Researcher: The starting design is a 119-residue nanobody against the regulatory protein ArsR from the Terrabacteria group, or possibly one domain of it.

Target: MKTNCNHPRHGLNSVIHSPVRLSIMAALASGGETDFHFLRDTIEVSDSLLSKHISTLESAEFVEVIKGYVGKRPCTWYTLTEKGSSAFRDYRRTLKQIVENETAD

Starting design: QLQLVETGGGLVKPGGSLRLSCVVSGFTVGKYATAWVRQAPGKELEWVSSIAGRSGLIYYEDSVKGRFTISTDNAKNTLYLQMSSLKPEDTAVYYCARPTGPYTENAYWGQGTQVTVSS

A model of the two together, with the target as the first chain:
């Protein structure tokens, strides 16, 4: 591999650069108690596809599971880890560099 | 900081209806779970109903299911409890709460509003 990687695309995180995974990261970045039902309904994907993509994000250590309660019911929430938050911030910065015209006119 | 203010309590006959309101400041009702709990004279706190944060899933204690309806108005940052078919057993101080743990402990609480159901 080249040791000199100057083009912004080299910083584009491939784990995040997926329509569904990008949408999951964005939903979690806005905060609040975010559960599976919210993600599924907001992103409009099947249970199995959502589970698969959450697993990918968990394996990358970008997302973690928090156990809690709503009333008497055990609930599971998802949140960005510090690593995930940082990676998403870097992803947005890199994407902006690529998609916005950074050269004068 | 966080403030929850309940209103709408009062005296009502059995079979009657009341709507309780809880105006919330310091957090967004639509993003965090909120709950109604009550305490009858001489009894422990009893969870009544909850609404989940972002998913909005709704849960009721069995004794109120079908009679009480929890809801929110996110634009007004307000939680409601519509109570109907009220029974003397529903007499209690009603609190709105933001739970920080299992349903009755470590929550932020309002001052409560008295509901009295009697002939």
């Amino acid at each position: 591999m080249k040791t000199n990687c100057n083009h912004p695309r080299h910083g584009l995180n491939s784990v995040i650069h997926s329509p569904v995974r990008l949408s999951i990261m964005a939903a979690l970045a806005s905060g609040g108690e975010t559960d599976f039902h919210f993600l599924r309904d907001t992103i409009e994907v099947s249970d199995s596809l959502l589970s698969k993509h959450i697993s990918t994000l968990e394996s990358a250590e970008f997302v973690e599971v928090i156990k809690g309660y709503v009333g008497k019911r055990p609930c599971t929430w998802y949140t960005l880890t510090e690593k995930g938050s940082s990676a998403f911030r870097d992803y947005r910065r890199t994407l902006k560099q690529i998609v916005e015209n950074e050269t004068a006119d | 900081q966080l403030q929850l203010v309940e209103t709408g309590g009062g005296l009502v006959k059995p079979g009657g209806s009341l709507r309780l309101s809880c105006v919330v400041s310091g957090f967004t009702v639509g993003k965090y779970a909120t709950a109604w709990v009550r305490q009858a004279p001489g009894k422990e706190l009893e969870w009544v109903s909850s609404i989940a944060g972002r998913s909005g899933l709704i849960y009721y204690e069995d004794s109120v299911k079908g009679r009480f309806t929890i809801s929110t108005d996110n634009a007004k940052n307000t939680l409601y409890l519509q109570m109907s078919s009220l029974k003397p057993e529903d007499t209690a101080v009603y609190y709105c709460a933001r739970p920080t743990g299992p349903y009755t402990e470590n929550a932020y609480w309002g001052q409560g509003t008295q509901v009295t159901v009697s002939s």

How does it sit?

Modeller: All structures and binding outcomes here are computed, not measured. Numbering runs sequentially along each chain, without an antibody scheme.

In the binder's CDR1, Lys31, Tyr32 and Ala33 lie along the target's Ser30 to Glu33, making backbone hydrogen bonds. In CDR2, Arg54, Ser55 and Leu57 cover that loop and the helix bearing the target's His37 and Phe38. The binder's Ser50, Ala52, Tyr59 and framework Trp47 meet another target stretch, Val70 to Arg73. Each step is compared with the reference, the best design so far.

Researcher: Consider arginine 54 to glutamate. The arginine hydrogen-bonds to the target's Thr34 and the backbone of Ala27, Gly31 and Glu33, and rests against Gly32 and Phe38. Is it worth it?

Modeller: Probably not; binding is predicted to fall. No reliable pose emerges. Glutamate's side chain cannot donate arginine's hydrogen bonds, and the target's Glu33 may repel it.

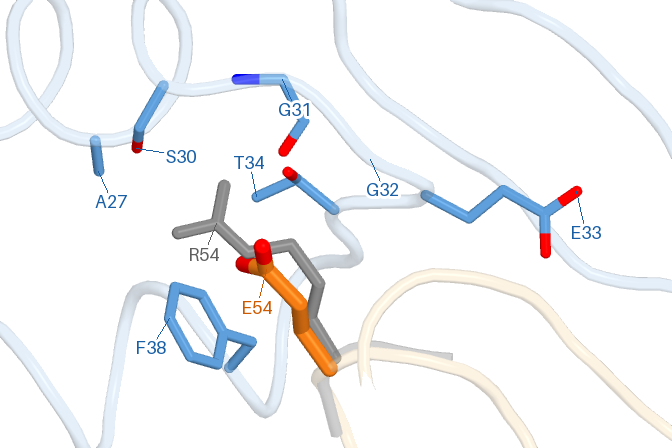
Arginine 54 (gray) to glutamate (orange), overlaid on the reference pose, with target residues including Ala27, Gly31, Glu33 and Thr34 in blue. These views use one predicted model apiece and draw its polar contacts as dashes; the text follows the consensus of the predictions, so the two can differ.

Researcher: The binder's Ser55 hydrogen-bonds to the target's Asp35 and touches Phe38. What is the expected outcome of serine 55 to glycine?

Modeller: Probably diminished binding. The variant's placement is uncertain, but glycine has no hydroxyl to offer Asp35 and may loosen the loop.

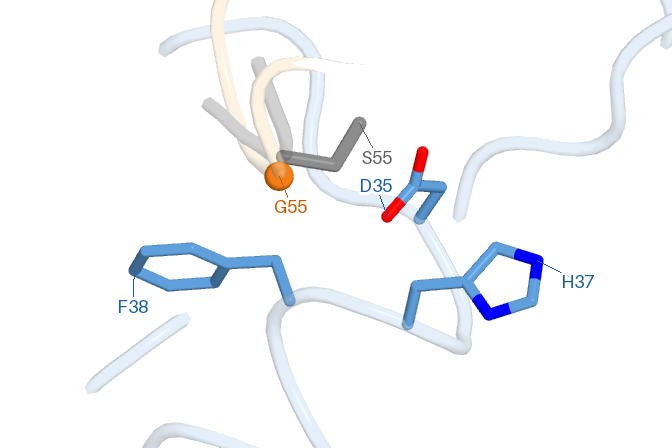
Serine 55 to glycine, overlaid on the reference pose beside the target's Asp35, His37 and Phe38.

Researcher: The binder's Tyr59 lies against the target's Val70 and Arg73. What does tyrosine 59 to aspartate do?

Modeller: It weakens predicted binding, and leaves no dependable pose. A short acid probably cannot replace the ring's packing surface, even with an arginine nearby.

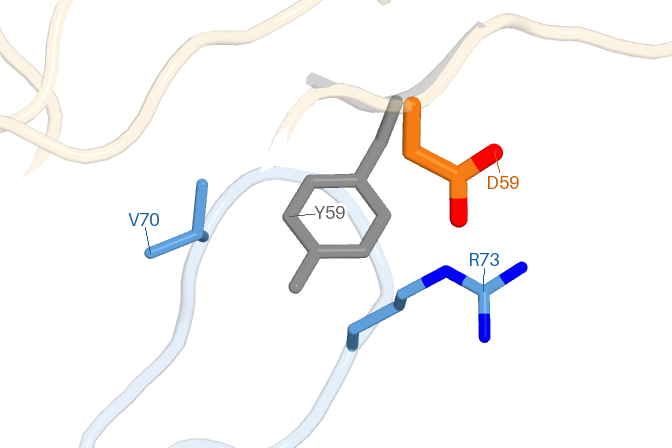
Tyrosine 59 to aspartate, overlaid on the reference pose beside the target's Val70 and Arg73.

Researcher: The binder's Ser50 touches the target's Val70 and hydrogen-bonds to the Gly71 backbone. Is serine 50 to leucine worthwhile?

Modeller: Probably not; weaker binding is predicted. The complex cannot be placed with confidence. Leucine lacks the hydroxyl and may be too bulky here.

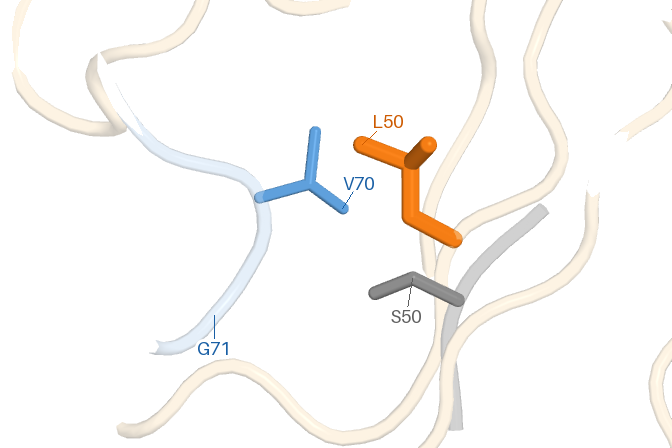
Serine 50 to leucine, with the target's Val70 and Gly71.

Researcher: The binder's Ile51 only grazes the target's Val70. What should we expect from isoleucine 51 to leucine?

Modeller: Improved binding is predicted, so this becomes the reference. Leucine also just grazes Val70, but the pose shifts and the binder's Arg98 gains a salt bridge with the target's Glu33. The benefit therefore seems indirect.

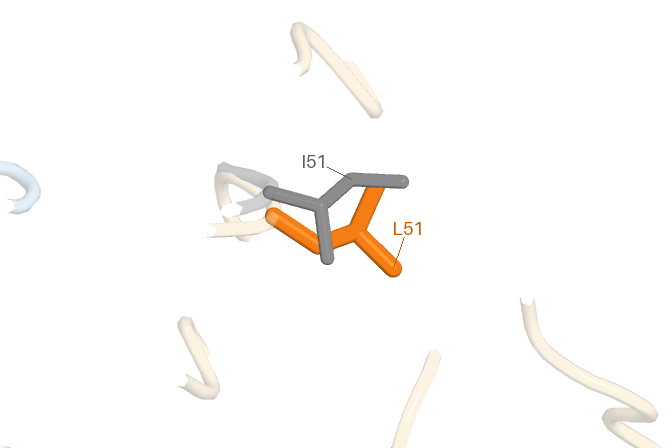
Isoleucine 51 to leucine in the binder's CDR2.

Researcher: The binder's Ala52 sits against the target's Val70. What does alanine 52 to serine do?

Modeller: It lowers predicted binding. Serine still meets Val70, so the contacts don't explain the loss. A hydroxyl may be poorly suited to that nonpolar surface.

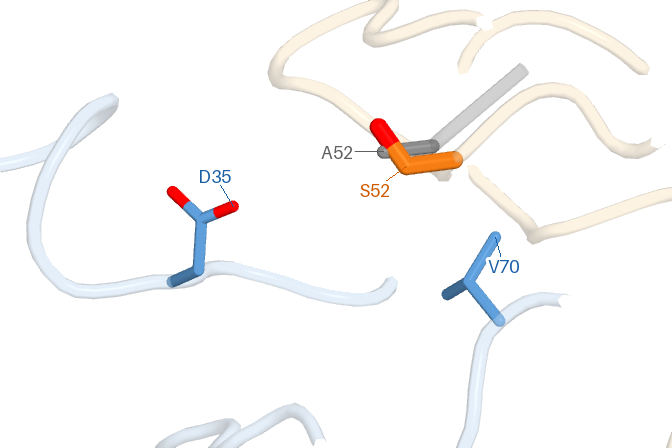
Alanine 52 to serine, with the target's Asp35 and Val70.

Researcher: In CDR3, Thr100 has no stable contact with the target. Is threonine 100 to proline worth making?

Modeller: Probably, yes. A large gain in binding is predicted, and the replacement joins the reference. Proline only brushes the target's Tyr69 and Trp77, but the binder's Pro102 leaves Tyr69 to pack against the target's Glu33, Ile66 and Trp77. Proline restricts the backbone, which plausibly holds CDR3 in a better-fitting shape.

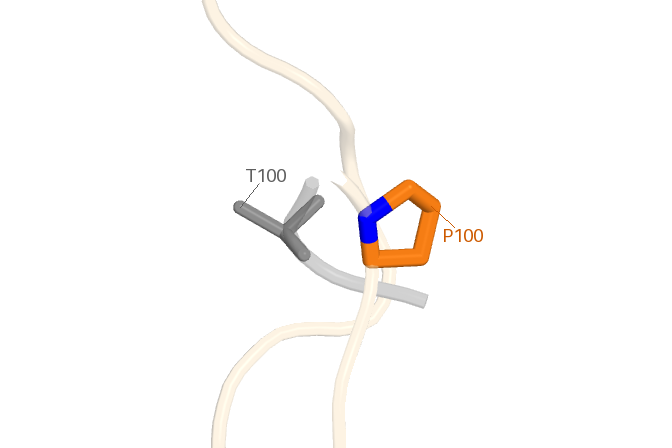
Threonine 100 to proline in the binder's CDR3.

Researcher: Back to the binder's Ser55, with its bond to the target's Asp35 and contact with Phe38. What is expected of serine 55 to phenylalanine?

Modeller: Much weaker predicted binding. The ring touches the target's Glu33, Thr34, Asp35, Phe38, Cys75 and Trp77, but the Asp35 hydrogen bond goes. The binder's Arg54 loses its bonds to the target's Ala27 and Glu33 backbone, and the binder's Trp47 leaves the target's Lys72. The bulk seems to displace interactions worth more than the added packing.

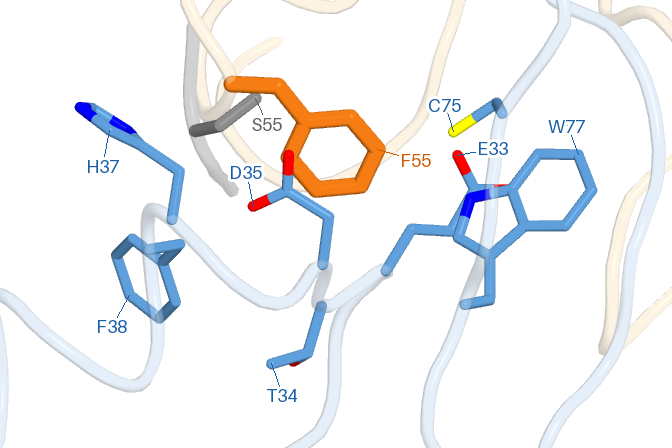
Serine 55 to phenylalanine, with target residues including Glu33, Asp35, Phe38 and Trp77.

Researcher: What does tyrosine 59 to isoleucine do, where the binder's ring rests on the target's Val70 and Arg73?

Modeller: It sharply weakens predicted binding, with no trustworthy pose to inspect. Taken with the aspartate result, this suggests the site needs tyrosine's reach or flat face, and that hydrophobicity is not enough.

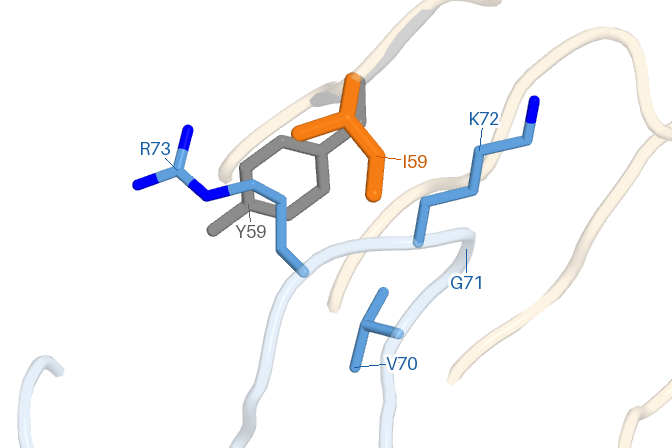
Tyrosine 59 to isoleucine, overlaid on the reference pose beside the target's Val70 to Arg73.

Researcher: Asn106 in CDR3 makes no lasting target contact. Is asparagine 106 to arginine worth it?

Modeller: Not for binding; no change is expected, and the reference stays. Arginine makes no lasting contact either. Elsewhere, the binder's Arg54 gains a hydrogen bond to the target's Ser30, while the binder's Glu61 loses a salt bridge with the target's Lys72. These may offset each other.

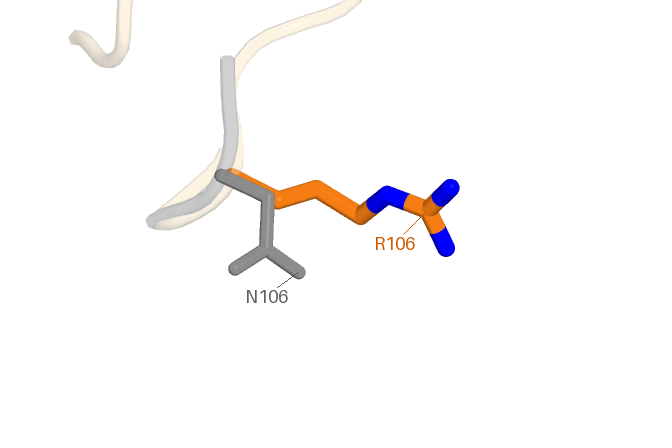
Asparagine 106 to arginine in the binder's CDR3.

Researcher: The binder's Ser50 still touches the target's Val70 and bonds to Gly71. What is the expected outcome of serine 50 to leucine on this reference?

Modeller: Diminished binding is predicted again. Leucine keeps the Val70 contact but loses the hydrogen bond. The binder's Trp47 also parts from the target's Gly71, and the binder's Glu61 from the target's Lys72, suggesting that the larger side chain pushes this loop away.

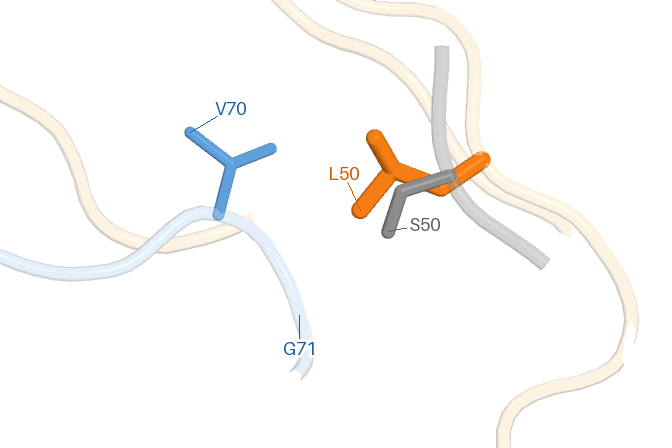
Serine 50 to leucine, beside the target's Val70 and Gly71.

Researcher: This step combines leucine 51 to isoleucine, threonine 104 to serine and asparagine 106 to arginine. None of these binder residues consistently touches the target now. What does the combination do?

Modeller: It strengthens predicted binding, and all three replacements enter the reference. The restored Ile51 grazes the target's Val70, while Ser104 and Arg106 make no stable contact. The binder's Tyr103 gains packing against the target's Gly32, although the binder's Arg98 loses its salt bridge to the target's Glu33. CDR3 may settle differently, but no single replacement can take the credit; Arg106 alone made little difference.

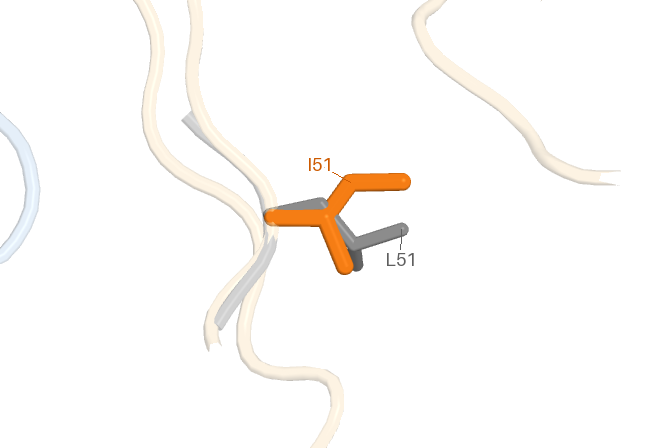
Leucine 51 to isoleucine in the binder's CDR2.

Researcher: The binder's own Thr34, in CDR1, has no persistent target contact. Is threonine 34 to methionine worthwhile?

Modeller: Not for binding; it is predicted to stay about level, so threonine remains. Methionine doesn't engage the target either. The binder's Ala33 gains contact with the target's Val70 while the binder's Tyr32 loses the target's Gly32, apparently an even trade.

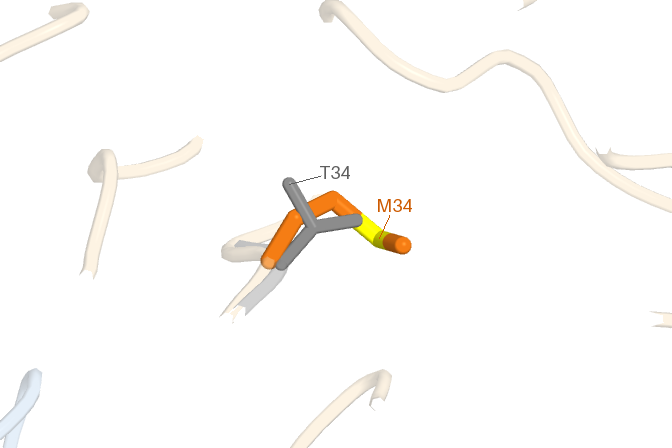
Threonine 34 to methionine in the binder's CDR1.

Researcher: In this reference, the binder's Ser50 only skims the target's Val70 and Gly71. What should serine 50 to glutamine bring?

Modeller: Reduced binding is expected. Glutamine packs against Val70 and hydrogen-bonds to the Gly71 backbone, yet the binder's Ala52 and Tyr59 lose Val70, and its Trp47 loses the target's Lys72. As with leucine, extra size seems to crowd out the neighbours, even when a hydrogen bond forms.

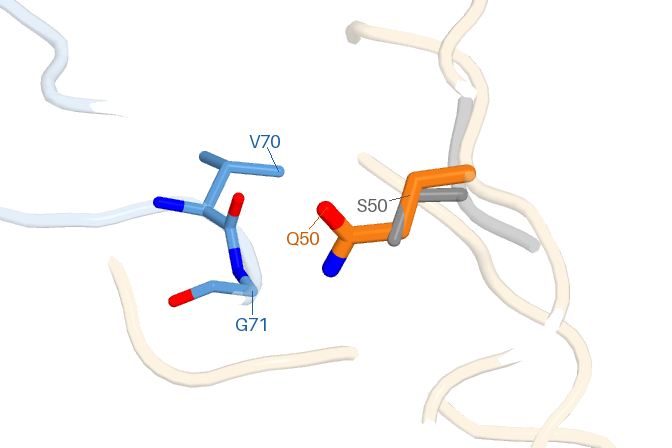
Serine 50 to glutamine, with the target's Val70 and Gly71.

Researcher: The binder's Arg54 still bonds to the target's Ala27, Gly31, Glu33 and Thr34, and lies against Gly32 and Phe38. What does arginine 54 to valine do?

Modeller: It weakens modelled binding. Valine keeps the packing and the backbone-to-backbone bond with Glu33, but loses the bonds to Ala27, Gly31 and Thr34. That points to arginine's long reach and polar tip as the missing contribution.

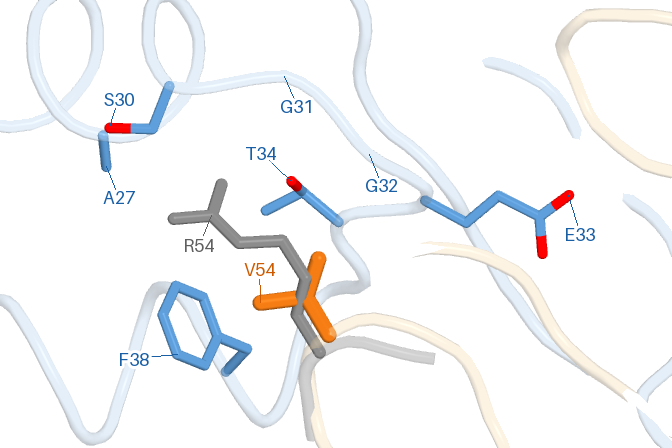
Arginine 54 to valine, with target residues including Ala27, Gly31, Thr34 and Phe38.

Researcher: With the binder's arginine making those same contacts, is arginine 54 to isoleucine worth it?

Modeller: Probably not; binding is predicted to fall steeply. No pose is reliable. Like glutamate and valine, isoleucine lacks side-chain hydrogen-bond donors, which likely matters. The contacts can't explain why it fares worse than valine.

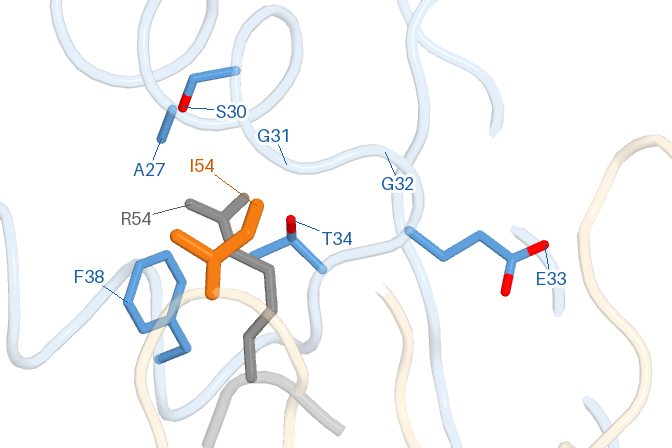
Arginine 54 to isoleucine, with target residues including Ala27, Gly31, Thr34 and Phe38.

Researcher: Which design is best overall?

Modeller: The one from the combined step. It differs from the start by threonine 100 to proline, threonine 104 to serine and asparagine 106 to arginine, with position 51 back at isoleucine. Its predicted binding is far better than the start's, and its interface is modelled with confidence.

Final design: QLQLVETGGGLVKPGGSLRLSCVVSGFTVGKYATAWVRQAPGKELEWVSSIAGRSGLIYYEDSVKGRFTISTDNAKNTLYLQMSSLKPEDTAVYYCARPPGPYSERAYWGQGTQVTVSS

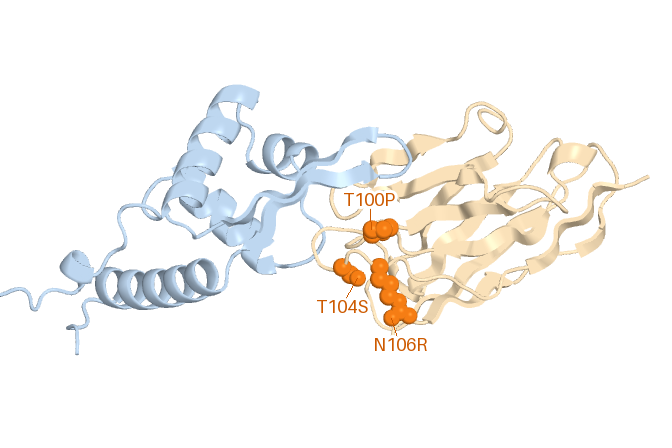
The whole final complex, with the target pale blue, the binder pale orange and side chains that differ from the start as orange spheres.

Researcher: What does this target want from a binder?

Modeller: The predictions favor hydrogen bonds along the target's Ala27 to Asp35. These come from the CDR1 backbone, a long donor at binder position 54, best supplied here by arginine, and a small hydroxyl at 55.

Around the target's Val70 to Arg73, they favor small residues, the binder's Ser50 and Ala52, which appear to let its aromatic Trp47 and Tyr59 come close.

In CDR3, they favor proline at 100, apparently for loop shape. The packing comes from the binder's Pro102, against the target's Glu33, Ile66 and Trp77, and the binder's Tyr103, against the target's Gly32, Glu33 and Thr79, with a hydrogen bond to the Gly32 backbone.

On the binder, the predictions argue against bulk at 50 or 55, glycine at 55, a hydroxyl at 52, acidic or branched nonpolar residues at 54, and losing the ring at 59. New contacts seem a poor bargain when they dislodge the neighbours' existing ones.